Side-chain requirements for a minibinder against a DUF4783 domain-containing protein

The site considered here, on a DUF4783 domain-containing protein from an Ignavibacteria bacterium, poses a problem of mixed chemistry. Aliphatic and aromatic side chains from a helix and neighboring strands lie among amides, charged groups and exposed backbone. A binder has to cover the nonpolar surface while leaving the polar groups either solvated or paired.

Target sequence: MIRKSFYIILSFSIWIALCEVLYPQSFNPKGQLKDQKLTGDVPRVIFNKIEEGFSLRDINKFSNNISSQTYLSLPNGITGYYSATQVFYILQDFSRIYKPVSFRFLTVNERTDNPYASGYYRYESRGVRGTAQVYISLKLFGNSWKISQITIN

Starting sequence of the 94-residue minibinder: SDRDDRKGFGSPEEYERIKRLFKEFEKPAKKYERDKGSEDEEESKEEARRFMRRLSKEDRNKLLFYIGRKMDNGPNPEEYEIFLRIFLRFFLAM

Computed backbone of the complex, before any changes:
């Protein structure tokens, strides 16, 4: 119980560090957010839409918030960077096979340069129930917050 | 364009290898789409499953990326959307 939680937390920490090394935020330096005219949904709204979208099995609830290059890691072995359209179809079909019983964020950190949320995805697949850990982070692309990473493991 | 699609593969040789894998996928994919809803559907479905099982996890992800880039950047996005949905049906079932 506690050991799995530590492993998952450590894995997220390593993954966050790798993302920042591989995808530097050269066009959105820290301390400039208050001077920018932000457009689109704020992070809290995006995370609420994600919860609703997965819970209702309707990825359209947040499809406009998906970035053009989103990292996906899913338990079935899908892993890599995909376009917003690919992510939409991947998540739509994923939620049809791994039918959500409940989806909830337990932790939401919306007041950083890279807002994130983590929680759980309880599902039913082929009559068998399972639980996956969820980690979703956002990045500022131009003036709009977009989903940059989705990990379900 | 084909040039933009190559950027994500690391080398022209790897791009051409994945392009050939897609050509191998086209046949079972088209057969499945034709046979869906018919008495031949299960045979076509099993053929597509066999194709997927022969691929490594790495190659399945590279092929998924290839199909998506063709859908995003190609002249016939609707055709590649169909291939994407078929490919996902079998990849997600694994």

The binder meets the site mainly through its fourth and fifth helices. Each variant is made from, and compared with, the working design, meaning the best design up to that point. All structures, and all gains, losses and ties, come from calculation rather than measurement.

(1) Replacing glycine 8 with leucine is computed to be favorable, and the variant becomes the working design. Neither residue, in binder helix 1, holds a lasting contact with the target, although binder Phe65 now rests against target Tyr82. Leucine favors a helix more than glycine does, so the benefit may come indirectly through the fold.

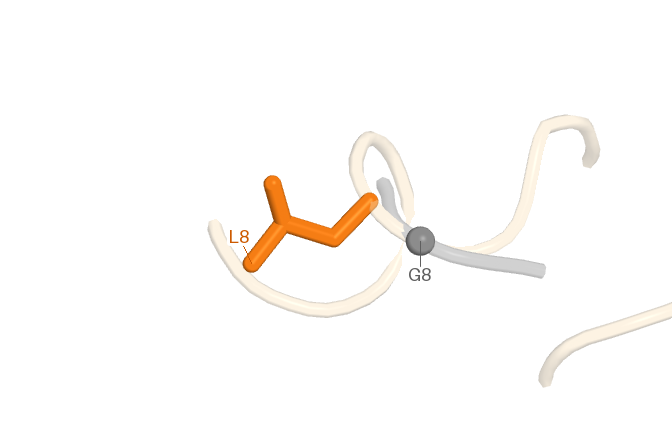
Glycine 8 to leucine, with the old residue in gray and the new in orange; target residues, blue in close-ups, are too distant to appear here. Dashes in these pictures mark polar contacts in a single prediction; a bond that most other predictions lack is treated as absent in the text.

(2) Changing lysine 57 to glutamate, arginine 85 to lysine, leucine 92 to isoleucine and alanine 93 to valine makes predicted binding much weaker, and the set is discarded. No reliable complex is obtained. In the working design, binder Lys57 lies against target Gly77, binder Arg85 pairs with target Asp93, and binder Leu92 sits among target Ile78, Asp93, Phe94 and Ile97. The charge reversal or isoleucine's branching near the backbone could be responsible, but their effects cannot be separated.

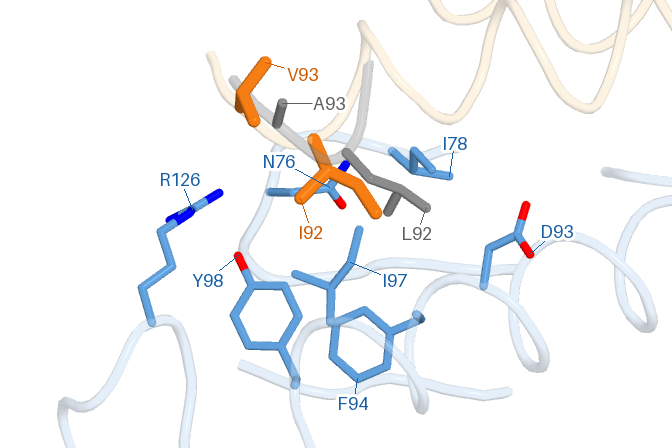
Leucine 92 to isoleucine and alanine 93 to valine, superimposed on the earlier pose near target Ile78, Phe94, Ile97 and Arg126.

(3) Leucine 92 to phenylalanine, made alone, is computed to be strongly unfavorable, so leucine stays. The binder can no longer be placed with confidence. Both side chains are hydrophobic, which suggests that the space bounded by target Ile78, Phe94 and Ile97 selects for shape and accommodates a rigid ring poorly.

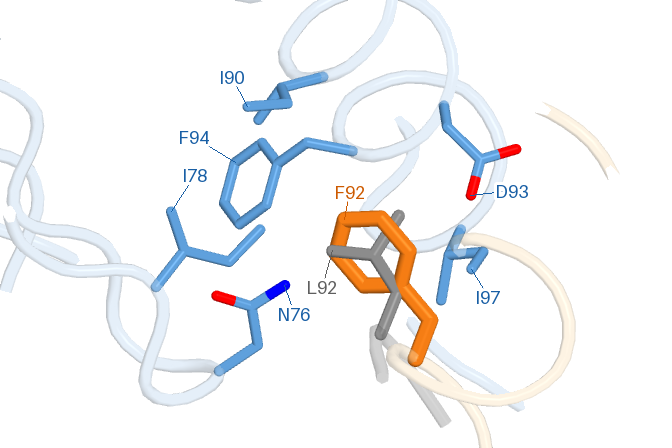
Leucine 92 to phenylalanine among target Ile78, Asp93, Phe94 and Ile97.

(4) With leucine 64 changed to methionine, predicted binding is much weaker, and the replacement is dropped. From helix 4, the leucine contacts target Ile78 and Tyr82 and hydrogen-bonds through its backbone to target Gln86; the variant yields no dependable arrangement. A compact, branched side chain may fill this space better than a flexible, linear one.

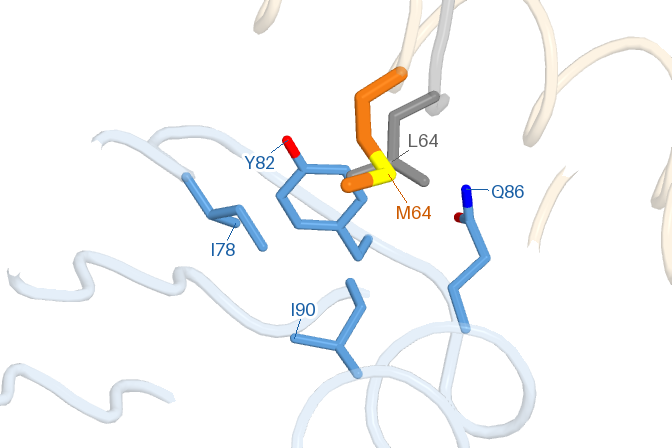
Leucine 64 to methionine beside target Ile78, Tyr82, Gln86 and Ile90.

(5) Leucine 84 to phenylalanine makes predicted binding much stronger and is carried forward. At this helix 5 position, leucine reaches only target Tyr89, whereas the ring also covers target Gln86 and Ile90. Binder Gly68, Met71 and Asp72 gain contacts with target Gln86, while binder Asn61 loses its packing and its hydrogen bond to target Tyr82. Fuller coverage of the target helix appears to outweigh those losses along the strands.

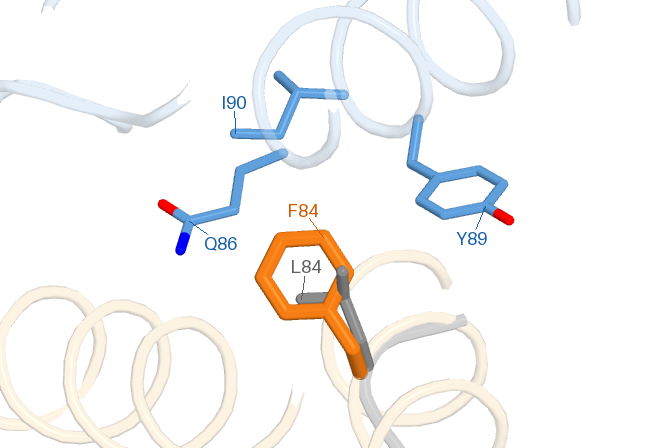
Leucine 84 to phenylalanine with target Gln86, Tyr89 and Ile90, the old binder superimposed on the new pose.

(6) Together, lysine 62 to tyrosine, phenylalanine 65 to histidine, leucine 88 to methionine and phenylalanine 91 to methionine are computed to be unfavorable and are not kept. Binder position 62 stays out of contact, and binder Met88 retains leucine's partners. Binder His65 adds a hydrogen bond to the backbone of target Tyr81, and binder Arg89 gains a salt bridge with target Asp93, but binder Met91 lacks the ring's contact with target Gly77. Poorer packing may offset the polar gains, though no single replacement can be blamed.

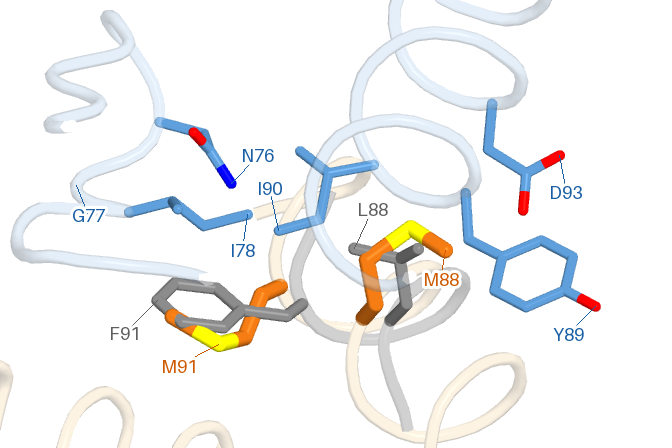
Leucine 88 and phenylalanine 91, each to methionine, near target Gly77, Ile78, Tyr89 and Ile90.

(7) Phenylalanine 9 to isoleucine leaves predicted binding about the same, and the working design stands. Neither side chain in helix 1 engages the target persistently, consistent with a tolerance for either shape.

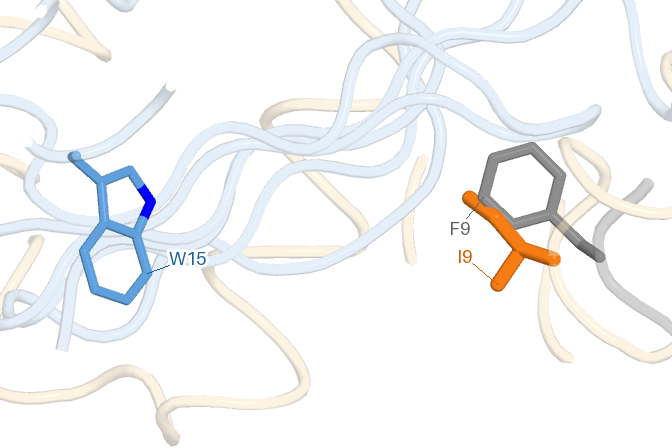
Phenylalanine 9 to isoleucine, shown with target Trp15.

(8) Predicted binding is stronger on changing glutamate 81 to arginine, which is adopted. Glutamate, in helix 5, both touches and hydrogen-bonds to target Tyr89; in this model arginine keeps only the packing, and binder Arg85 gains packing against target Asp93. A positive charge may better suit the neighborhood of that aspartate, but the contacts do not clearly explain the gain.

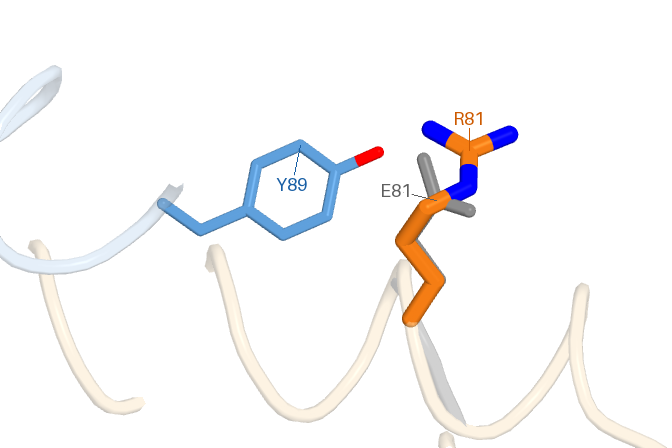
Glutamate 81 to arginine beside target Tyr89, with the old binder overlaid on the new pose.

(9) The combination of glutamate 58 to glutamine, aspartate 72 to glutamine, leucine 92 to tyrosine and methionine 94 to tyrosine is computed to be highly unfavorable and is set aside. No trustworthy binding mode emerges. Binder positions 58 and 94 have little or no contact beforehand, whereas binder Asp72 hydrogen-bonds to target Ser83 and Gln86. The ring at binder position 92 is a plausible cause, given variant 3, and disturbing those hydrogen bonds may add to the cost.

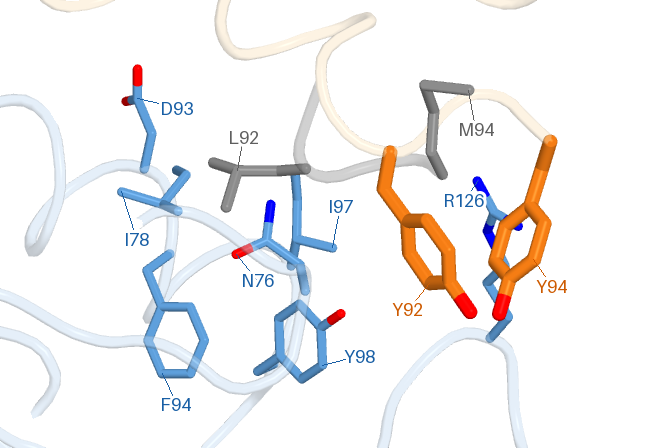
Leucine 92 and methionine 94, each to tyrosine, placed on the earlier pose near target Ile78, Phe94, Ile97 and Arg126.

(10) Phenylalanine 9 to glutamine, asparagine 61 to glutamine, glycine 68 to valine and arginine 85 to tyrosine jointly give far weaker predicted binding, and none is retained. The variant's placement is uncertain. Lengthening binder Asn61 could break its hydrogen bonds to the backbone of target Gly77 and Thr79, valine could crowd target Gln86, and tyrosine cannot supply the salt bridge to target Asp93. Any of these might contribute.

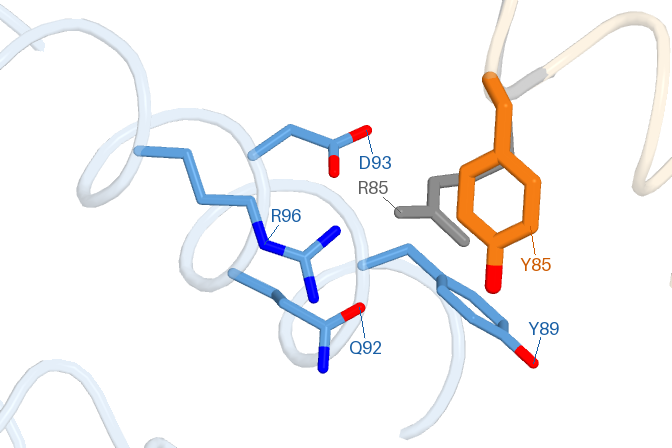
Arginine 85 to tyrosine, overlaid on the earlier pose with target Tyr89, Gln92, Asp93 and Arg96.

(11) Leucine 92 to methionine weakens predicted binding, so leucine again remains. Methionine still meets target Ile78, Asp93 and Phe94 but exchanges target Ile97 for Ile90, and binder Phe91 loses its backbone hydrogen bond to target Asn76. The flexible chain seems to fit more easily than a ring, without reproducing leucine's packing.

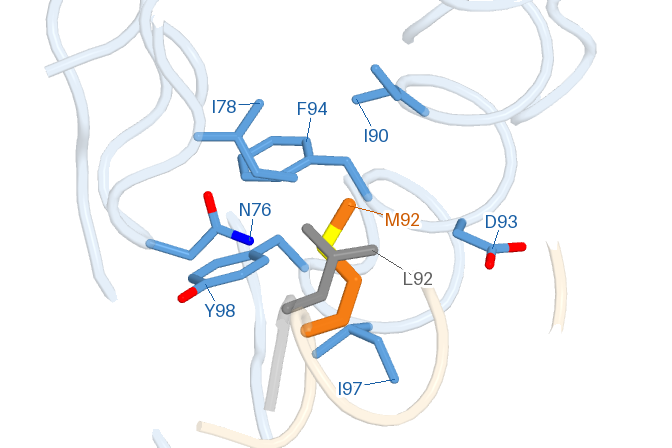
Leucine 92 to methionine among target Ile78, Ile90, Phe94 and Ile97.

(12) Changing phenylalanine 84 to methionine is computed to be very unfavorable, and the ring is kept. Methionine sustains none of the contacts with target Gln86, Tyr89 and Ile90, and binder Arg85 loses its hold on target Tyr89 and Gln92. With variant 5, this suggests that a broad aromatic face spans the patch better than either leucine or methionine.

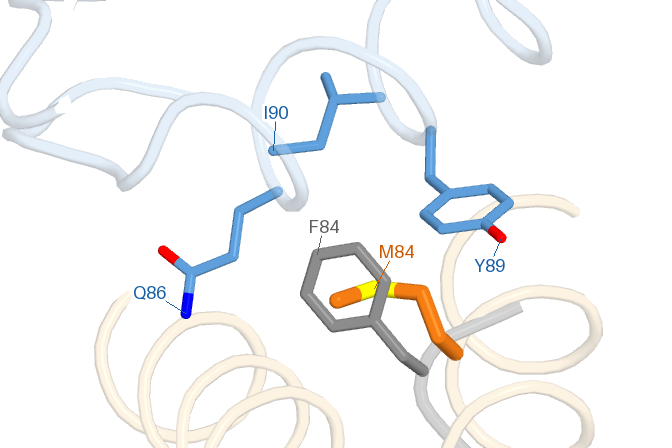
Phenylalanine 84 to methionine, shown with target Gln86, Tyr89 and Ile90.

(13) Proline 75 to glycine is computed to be roughly neutral and is not adopted. This binder loop position forms no stable target contact with either residue, and the added backbone freedom apparently matters little.

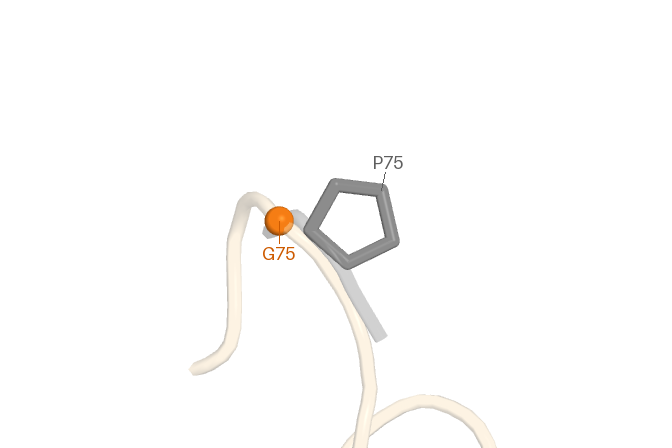
Proline 75 to glycine, with no target residue near enough to be drawn.

(14) Predicted binding is essentially unchanged by lysine 7 to arginine, so lysine stays. The replacement conserves a positive charge in helix 1, where neither side chain keeps contact with the target.

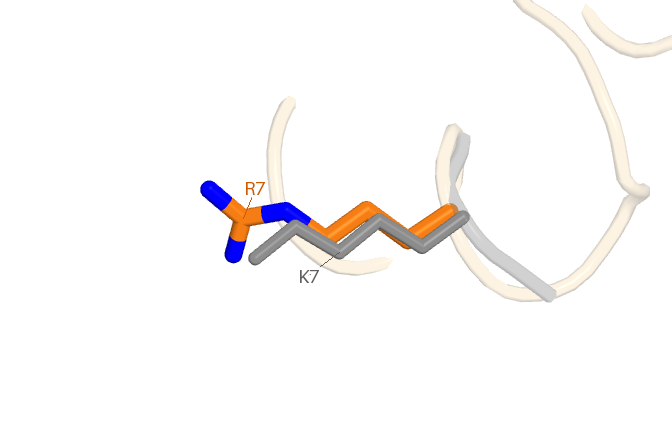
Lysine 7 to arginine, with no target residue within drawing range.

(15) Arginine 6 to glutamate, glutamate 47 to proline, phenylalanine 91 to tyrosine and alanine 93 to proline together strengthen predicted binding, and all enter the working design. Binder positions 6 and 47 lack steady target contacts. Binder Tyr91 stays against target Ile78 and adds a hydrogen bond to the backbone of target Gly77, presumably through its hydroxyl. In the terminal loop, binder Pro93 trades alanine's backbone hydrogen bond with target Arg126 for nonpolar contact with target Ile97. Binder Leu92 gains a backbone hydrogen bond to target Tyr98, while binder Asn61 loses its bond to target Thr79. The interface replacements are the likelier contributors, but neither is tested alone.

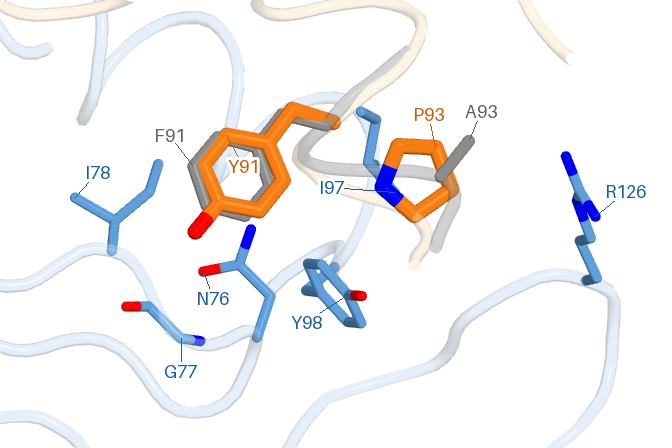
Phenylalanine 91 to tyrosine and alanine 93 to proline near target Gly77, Ile78, Ile97, Tyr98 and Arg126.

(16) Arginine 85 to lysine has no appreciable effect on predicted binding, and arginine is retained. Lysine preserves the salt bridge with target Asp93 and remains near the like charge of target Arg96, but gives up arginine's packing and its hydrogen bond to target Gln92. Charge therefore seems the main requirement here, and this replacement alone is unlikely to explain variant 2.

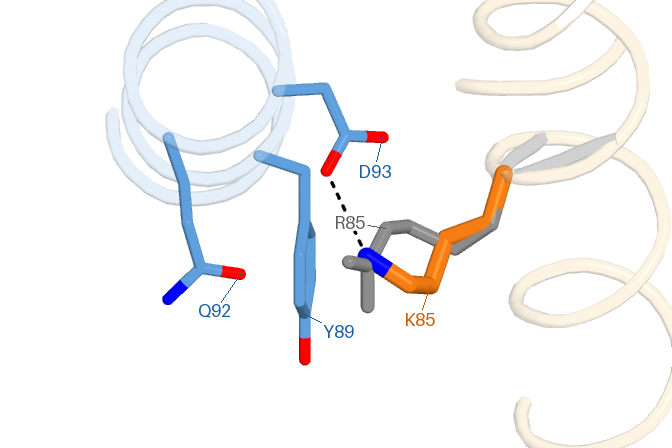
Arginine 85 to lysine with target Tyr89, Gln92 and Asp93, the old binder aligned to the new pose.

The best design overall is variant 15, whose predicted binding is much stronger than that of the starting design and whose interface is modelled with confidence. It carries Glu6, Leu8, Pro47, Arg81, Phe84, Tyr91 and Pro93.

Final sequence: SDRDDEKLFGSPEEYERIKRLFKEFEKPAKKYERDKGSEDEEESKEPARRFMRRLSKEDRNKLLFYIGRKMDNGPNPEEYRIFFRIFLRFYLPM

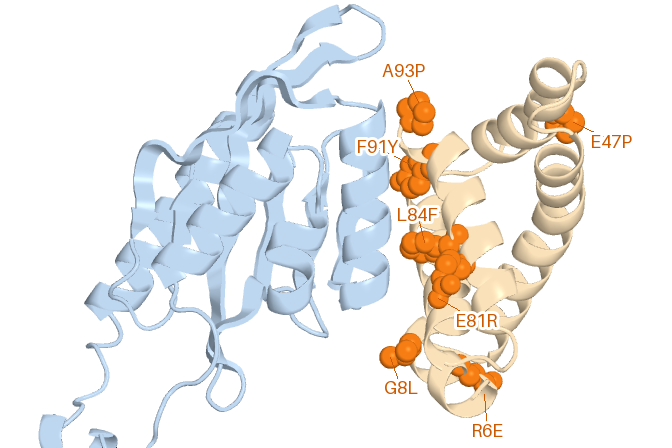
The final complex, with the target in pale blue, the binder in pale orange and side chains that differ from the start as orange spheres.

The predictions favor a closely fitted hydrophobic center: phenylalanine at binder position 84 across target Gln86, Tyr89 and Ile90, leucine at binder position 64 against target Ile78 and Tyr82, and leucine at binder position 92 among target Ile78, Phe94 and Ile97. Around it, they favor arginine over glutamate at binder position 81 and accept either arginine or lysine at binder position 85, opposite target Asp93. Binder Asn61, Gly68 and Asp72 provide hydrogen bonds, and binder Leu88, Tyr91 and Pro93 extend the packing, although these positions are varied only in combination. Away from the interface, leucine is preferred to glycine at binder position 8. The clearest things to avoid in the binder are methionine at positions 64, 84 or 92 and an aromatic ring at position 92, since hydrophobicity without the matching shape is predicted to weaken binding.